Q: A lone histidine sits on a strand at the site of interest on this target, a FeoA family protein from Alphaproteobacteria. The binder is a nanobody of 126 residues.

The target sequence: MTARICLGDTPCGFCGTIAAITVDGAHNGIPPAEIERRLLELGFVEGARVEVLHEGPVGKDPIAVRVDNATIALRRREAMSILVV

The starting binder: EVQLVESGGGLVQAGDSLRLSCTASGRISSNYDMAWFRQAPGKEREFVSVILQGIGFIDYADSVRGRFSISADSAKNTVYLQMNSLKPEDTAVYYCAVTNEPADLILEAEGEYDHWGQGTQVTVSS

Predicted starting complex, target first:
Amino acid sequence: MTARICLGDTPCGFCGTIAAITVDGAHNGIPPAEIERRLLELGFVEGARVEVLHEGPVGKDPIAVRVDNATIALRRREAMSILVV
Amino acid sequence: EVQLVESGGGLVQAGDSLRLSCTASGRISSNYDMAWFRQAPGKEREFVSVILQGIGFIDYADSVRGRFSISADSAKNTVYLQMNSLKPEDTAVYYCAVTNEPADLILEAEGEYDHWGQGTQVTVSS
Repeated sequence: MTARICLGDTPCGFCGTIAAITVDGAHNGIPPAEIERRLLELGFVEGARVEVLHEGPVGKDPIAVRVDNATIALRRREAMSILVV
Repeated sequence: EVQLVESGGGLVQAGDSLRLSCTASGRISSNYDMAWFRQAPGKEREFVSVILQGIGFIDYADSVRGRFSISADSAKNTVYLQMNSLKPEDTAVYYCAVTNEPADLILEAEGEYDHWGQGTQVTVSS
């Protein structure tokens, strides 16, 4: 069973583990490698635990996410690059 | 072009309460994110609390959780920090900070915030 999903598709309250970072296109003109680097700098690394703490009232966006010891405000569009199990 | 003014600091005794205010003016959106940081003598500035007004998210440093509460009055562009059960360890200059950039932020990191107030002194005697 393959249970990898995008963090950007997860509901508030989701808890999981980061399986991979997969960036498949430019984002506001930013190259995929730079997007990956930014996500890694925020703490989104393979094996890190992640919890979706909160979501906005309109469009359920942005989300507040706990990654290990840091709390990140993140748009679901950017969270689509983060695969979780 | 954003200006922040903190107020409400002072000298109090352990166990007392204080309410800090931070009023924002200038070119700021109605959904700005605001955080409180504090700096004790000889220490680095540390995160205290944050409110993400656009999404209604509130968080606190563990050292103040349950004692401090953050709230906002958007009509006055003012964020409050209610500090209860104050301890000598809470002695610090308290700063408010804002950003209009609501995403890709480490909320506890001071470098994520664009504008800072001048600070208000809180002193808690034992």

How should I read the comparisons?

A: Structures and outcomes alike are computed rather than measured, so experiments might tell a different story. Each round changes the incumbent, the best binder so far, and is compared with it. Numbering runs sequentially along each chain, with no antibody scheme.

Q: Might p.Leu107Asn, in the binder's CDR3, be expected to weaken binding?

A: Yes, poorer binding is expected. A hydrophobic side chain becomes a polar amide, but neither design has a reliable placement on the target, so no contact explains the loss.

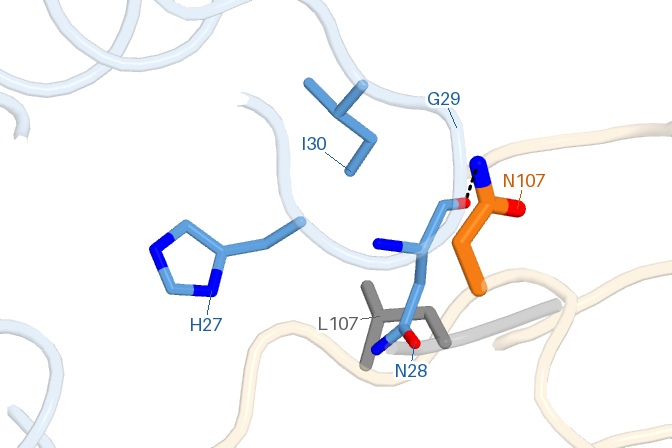
The p.Leu107Asn change near target His27, Asn28, Gly29 and Ile30, with the old binder laid onto the new pose, the old side chain gray, the new one orange and target residues blue. Only one of the repeated predictions is pictured each time, with dashes for its possible hydrogen bonds; the discussion ignores those that don't recur across predictions.

Q: Tell me whether p.Gly56Asp/p.Glu108His leaves binding better or worse than the incumbent's.

A: Worse, by prediction. CDR2 trades a flexible glycine for an acid, while CDR3 loses an acid. The pose is uncertain, and their effects cannot be separated.

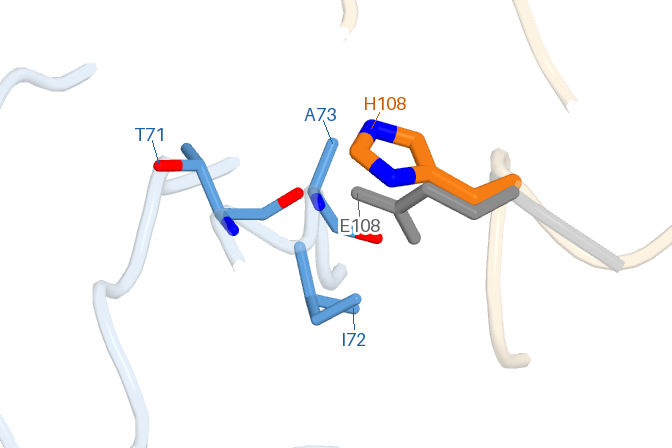
An overlay for p.Glu108His beside target Thr71, Ile72 and Ala73.

Q: Characterise the effect of p.Asp104Arg/p.Leu105Trp on binding.

A: Unfavourable: predicted binding suffers. This reverses a charge in CDR3 and adds a bulky ring next door, with no dependable contacts to show which matters.

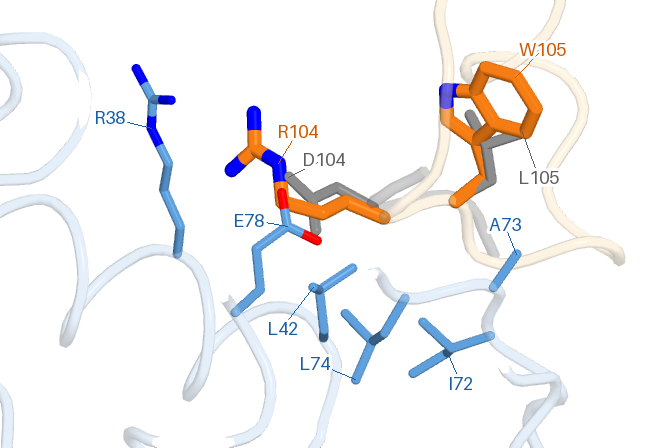
The p.Asp104Arg/p.Leu105Trp pair among target Arg38, Leu42, Ile72, Ala73, Leu74 and Glu78.

Q: Does p.Gly56Pro make the binder stick better?

A: No, it makes modelled binding worse. Proline restricts the backbone and may deny CDR2 a shape that glycine allows, though there is no settled pose to confirm that.

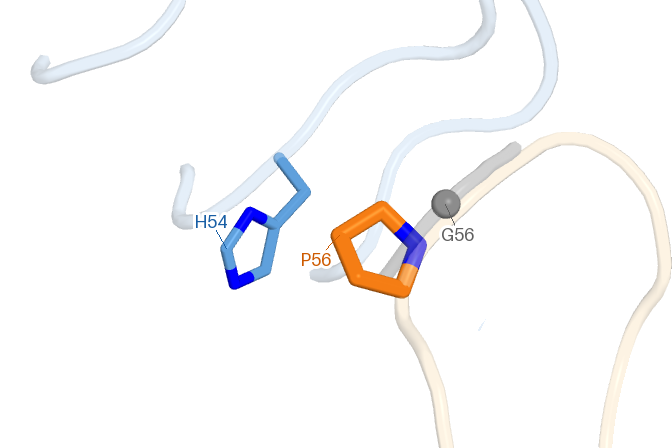
The p.Gly56Pro change beside target His54.

Q: Hypothetically, would p.Leu105Trp alone make binding worse or better?

A: Worse, the predictions say. Tryptophan is unfavourable even without the neighbouring charge reversal. It may be too large for this CDR3 position, but its surroundings are uncertain.

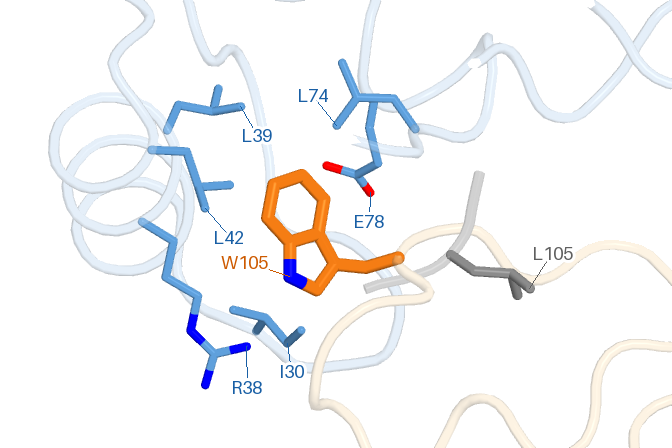
An overlay for p.Leu105Trp among target Ile30, Arg38, Leu39, Leu42, Leu74 and Glu78.

Q: Suppose someone swaps in p.Leu107Arg. Is that an upgrade?

A: No, a predicted downgrade. Both arginine and asparagine fare worse than leucine, suggesting a preference for a hydrophobic side chain, although no trustworthy contacts are available.

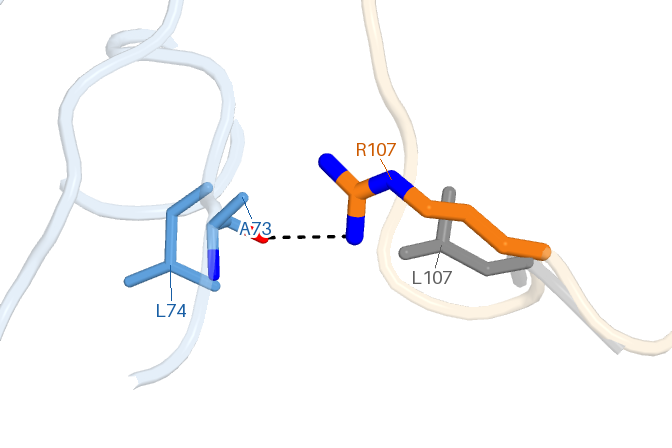
An overlay for p.Leu107Arg near target Ala73 and Leu74.

Q: Might the p.Leu105Phe/p.Glu108Thr variant be expected to bind more poorly?

A: No, predicted binding is similar. CDR3 tolerates this pairing of an aromatic ring and a small polar residue, though opposing effects could cancel. The pose stays unresolved, and neither change is kept.

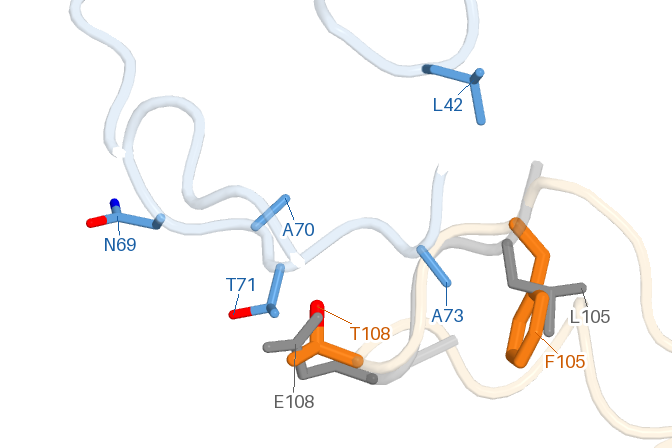
The p.Leu105Phe/p.Glu108Thr pair near target Leu42, Asn69, Ala70, Thr71 and Ala73.

Q: Tell me whether p.Glu108Tyr leaves binding better or worse.

A: Worse, as modelled. A flexible acid in CDR3 becomes a large aromatic residue. Without a credible pose, the effects of charge and shape cannot be told apart.

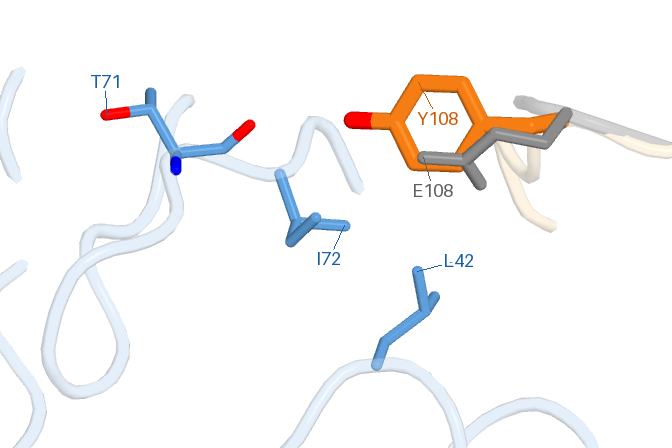
An overlay for p.Glu108Tyr near target Leu42, Thr71 and Ile72.

Q: Characterise the effect of p.Phe57Ser/p.Leu107His.

A: Unfavourable: binding is expected to suffer. CDR2 and CDR3 each exchange a hydrophobic side chain for a more polar one, and no reliable contacts single out either. The starting binder is still the incumbent.

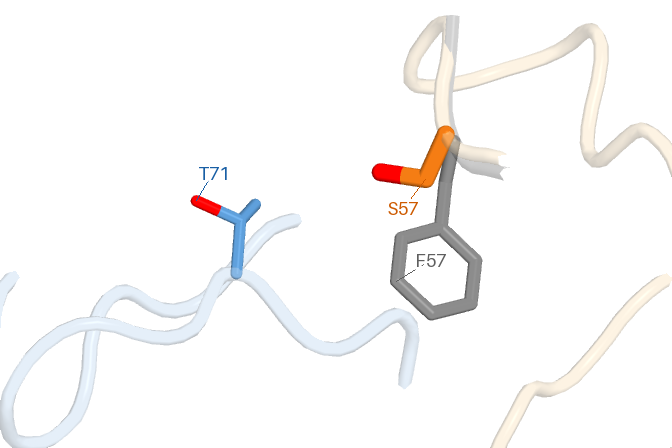
An overlay for p.Phe57Ser beside target Thr71.

Q: Does p.Pro102Val make the binder stick better?

A: Yes, it improves predicted binding and gives a new incumbent. The binder now has a credible pose, yet its Val102 only grazes target Pro62, Ala73 and Arg75. Such light contact hardly explains the gain. Removing proline may instead free CDR3 to lie along the target's strand.

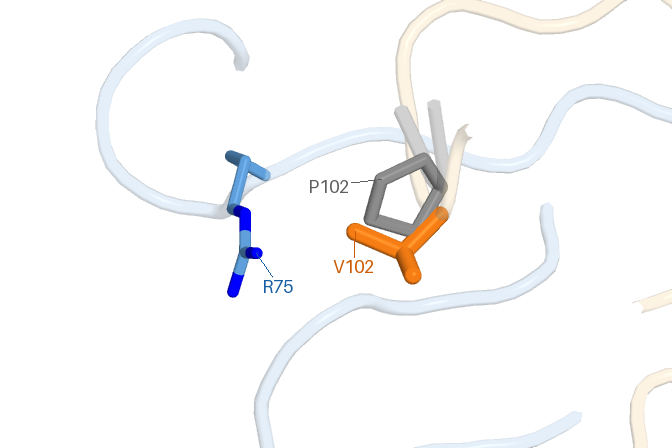
The p.Pro102Val change beside target Arg75.

Q: Hypothetically, would p.Asp104Leu make this binder worse or better?

A: Worse at binding, by prediction. The CDR3 residue keeps its backbone hydrogen bond with the backbone of target Ala73. As leucine, it adds a bond from its backbone to target Arg38 and rests against Leu42 and Glu78. The added contacts do not explain the loss, but an acid may better suit a patch containing target Arg38 and Arg75.

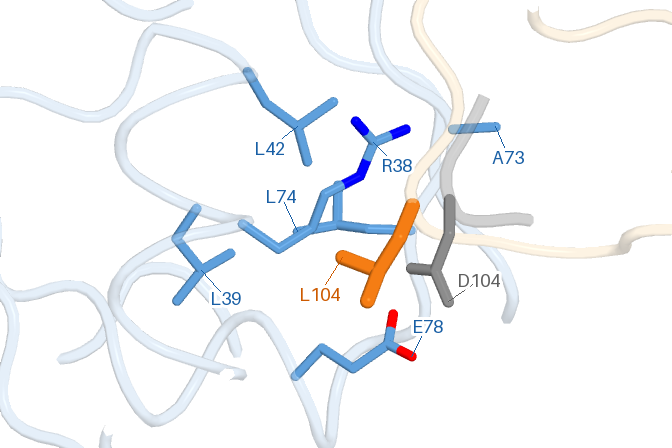
The p.Asp104Leu change among target Arg38, Leu39, Leu42, Ala73, Leu74 and Glu78.

Q: Suppose someone swaps in p.Asn31Asp. Is that an upgrade?

A: No, more of a wash in the predictions. This CDR1 position makes no lasting contact with the target as either amide or acid, which probably explains the indifference. The incumbent stays.

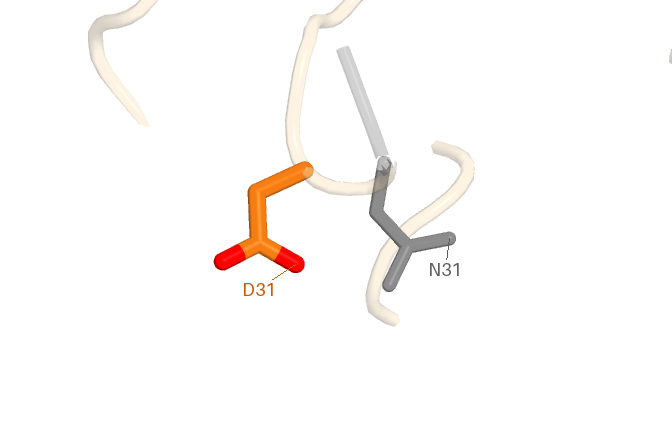
The p.Asn31Asp change, with no target residue close enough to draw.

Q: Might the p.Phe57Leu variant be expected to bind more poorly?

A: Yes, far poorer binding is expected. In CDR2, binder Phe57 lies against target Leu53, His54, Ala64 and Thr71, all on strands. With leucine, the binder loses its reliable placement. Hydrophobicity alone seems insufficient, and this surface may need a broad, flat ring.

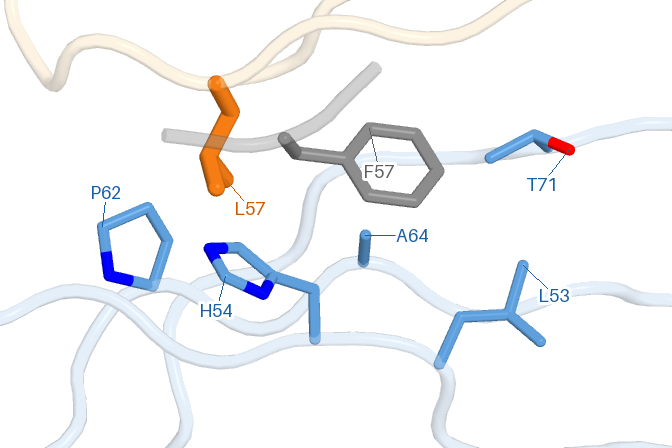
The p.Phe57Leu change among target Leu53, His54, Pro62, Ala64 and Thr71.

Q: Tell me whether p.Ile106His leaves binding better or worse than the incumbent's.

A: Better, as computed, and the change is carried forward. In CDR3, Ile106 touches target Leu42 and Ile72, whereas histidine touches Ala70 and Ile72, giving up the helix for more of the strand. Target Arg38 also gains a hydrogen bond with the backbone of binder Asp104 and a salt bridge with binder Glu112. The benefit may therefore come partly from how the whole loop settles.

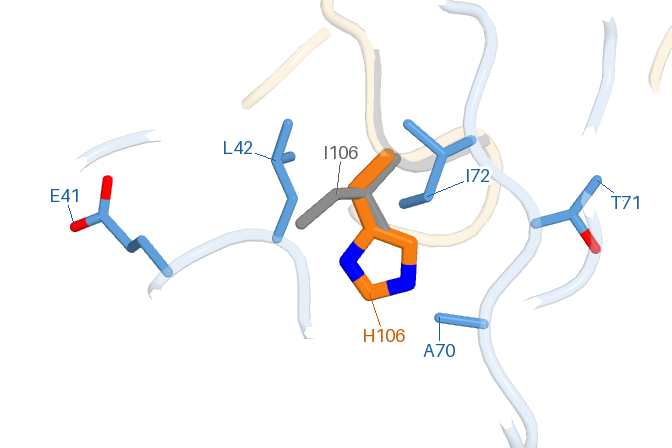
The p.Ile106His change among target Glu41, Leu42, Ala70, Thr71 and Ile72.

Q: Characterise the effect of p.Phe57Leu on this new incumbent.

A: Strongly unfavourable: predicted binding suffers greatly. The incumbent's ring still covers target Leu53, His54, Ala64 and Thr71, and leucine again leaves the pose in doubt. The altered CDR3 apparently cannot compensate.

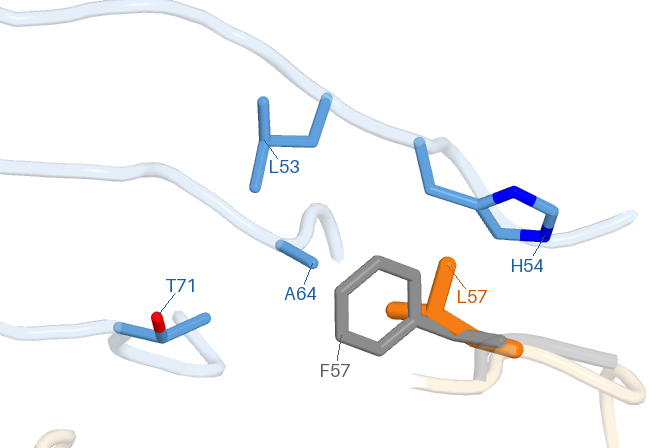
The p.Phe57Leu variant laid onto the earlier pose, near target Leu53, His54, Ala64 and Thr71.

Q: Does p.Phe57Ser make the binder stick better?

A: No, it makes modelled binding far worse, and no dependable pose remains. Small, polar serine offers little to replace the ring against target Leu53, His54, Ala64 and Thr71. Together with the leucine results, this suggests that binder Phe57 is an anchor.

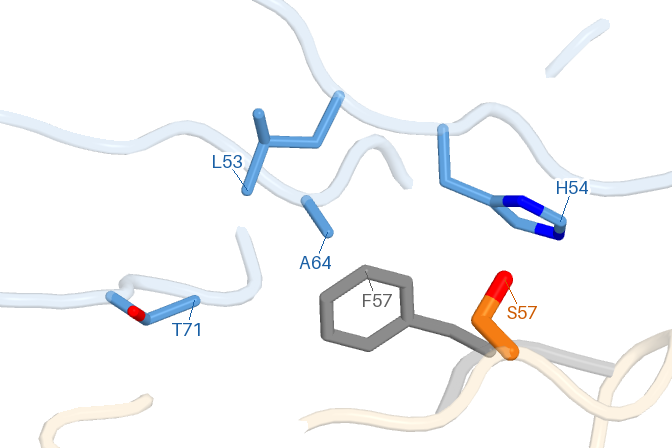
The p.Phe57Ser variant laid onto the earlier pose, near target Leu53, His54, Ala64 and Thr71.

Q: Hypothetically, would p.Leu105Met/p.Glu108Gln make binding worse or better?

A: Better, by prediction, and both changes join the incumbent. Binder Met105 keeps leucine's backbone pairing with target Ala73. Binder Gln108 gives up glutamate's salt bridge to target Arg66 and its packing against Thr71, but still touches Ala70 and hydrogen bonds to the side chain and backbone of Thr71.

Nearby, binder Ala103 stops touching target Leu74 and Arg75, while binder Asp104 gains contact with target Leu74 and Glu78 and a hydrogen bond to the backbone of Arg75. A design can thus lose a salt bridge and still come out ahead, though this round cannot credit either change alone.

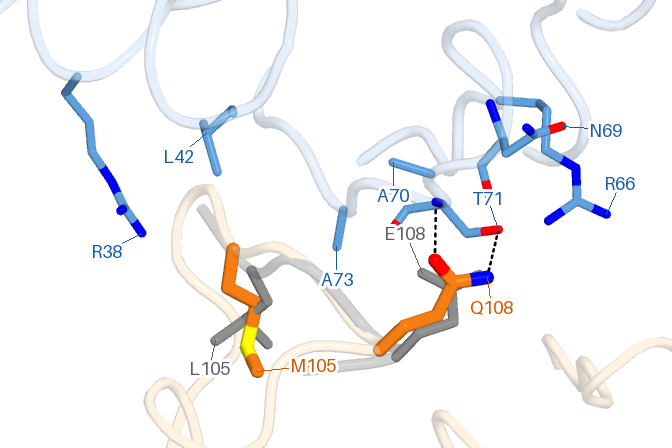
The p.Leu105Met/p.Glu108Gln pair among target Arg38, Leu42, Arg66, Asn69, Ala70, Thr71 and Ala73.

Q: Suppose someone swaps in p.Phe57Leu/p.Asp104Leu. Is that an upgrade?

A: No, a large predicted downgrade. Of the ring's target partners, binder Leu57 retains only His54. Binder Leu104 keeps its backbone bonds and adds packing against target Arg38 and Leu42. It removes an acid close to target Glu78, but also forfeits aspartate's salt bridge and hydrogen bond to Arg75.

Meanwhile, binder Ile55 lets go of target His54 and Pro57 and meets Glu55, and binder Val102 settles against target Ala73. Each change is unfavourable alone in earlier rounds, so both may contribute.

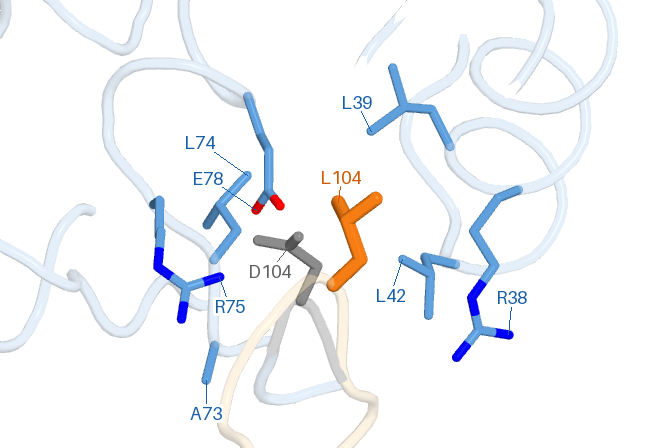
The p.Asp104Leu change among target Arg38, Leu39, Leu42, Ala73, Leu74, Arg75 and Glu78.

Q: Might the p.Asn31Asp/p.Met105Leu variant be expected to bind more poorly?

A: No, binding is expected to be similar, and the incumbent stays. Binder position 31 still has no steady partner, and Leu105 keeps the backbone bond with target Ala73. Binder Ala103 regains target Leu74 and Arg75, while binder Asp104 loses its recently added contacts with target Leu74, Glu78 and the Arg75 backbone.

That rearrangement therefore seems to matter little. The result points to Gln108 as the likelier source of the earlier gain, though the accompanying change at position 31 prevents a clean test.

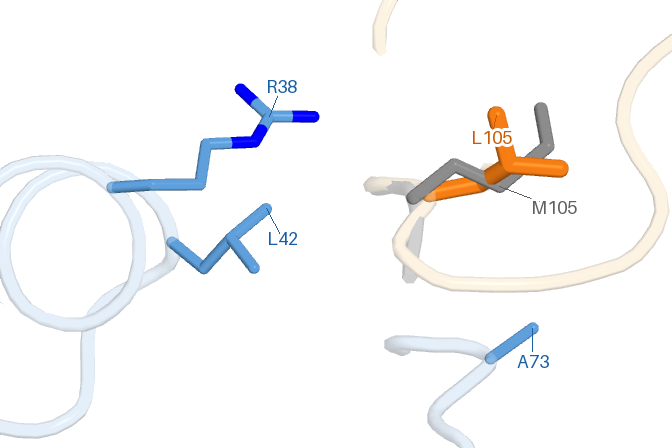
The p.Met105Leu change near target Arg38, Leu42 and Ala73.

Q: Which design is best overall?

A: The one carrying p.Pro102Val/p.Leu105Met/p.Ile106His/p.Glu108Gln, all in CDR3. It is predicted to bind far better than the start, with moderate confidence in the modelled interface.

Its sequence: EVQLVESGGGLVQAGDSLRLSCTASGRISSNYDMAWFRQAPGKEREFVSVILQGIGFIDYADSVRGRFSISADSAKNTVYLQMNSLKPEDTAVYYCAVTNEVADMHLQAEGEYDHWGQGTQVTVSS

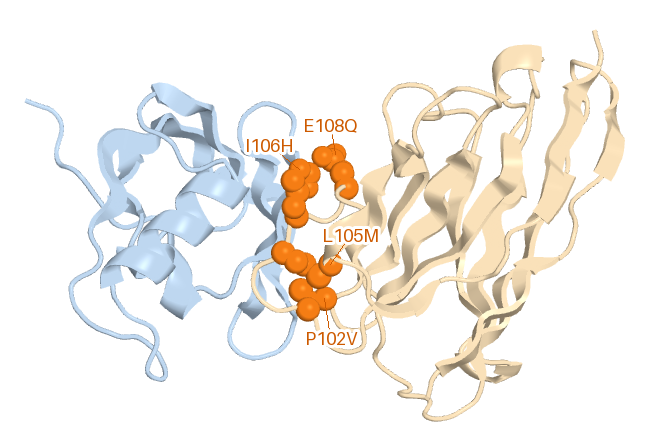
The whole final complex, with the target pale blue, the binder pale orange and the side chains that differ from the start as orange spheres.

Q: What does this target want from a binder?

A: The predictions favour an aromatic anchor in CDR2 and a CDR3 that pairs with a target strand. In CDR2, Phe57 covers target Leu53, His54, Ala64 and Thr71. Hydrophobic binder Ile55 lies against target His54, Gly56, Pro57 and Pro62, and acidic binder Asp59 engages target Arg66 and Thr71, although no round tests either position.

In CDR3, the backbones of Asp104 and Met105 bond with target Ala73, and that of Leu107 with target Thr71. Binder Asp104 and Glu112 form salt bridges with target Arg75 and Arg38, respectively. Along this loop, the predictions favour valine over proline at 102, aspartate over leucine at 104, histidine over isoleucine at 106, and probably a neutral, hydrogen-bonding glutamine at 108. Methionine and leucine both appear acceptable at 105.

Above all, the predictions argue against trading binder Phe57 for leucine or serine. In the starting binder, where the pose is uncertain, they also disfavour proline at 56, tryptophan at 105, asparagine or arginine at 107, and tyrosine at 108.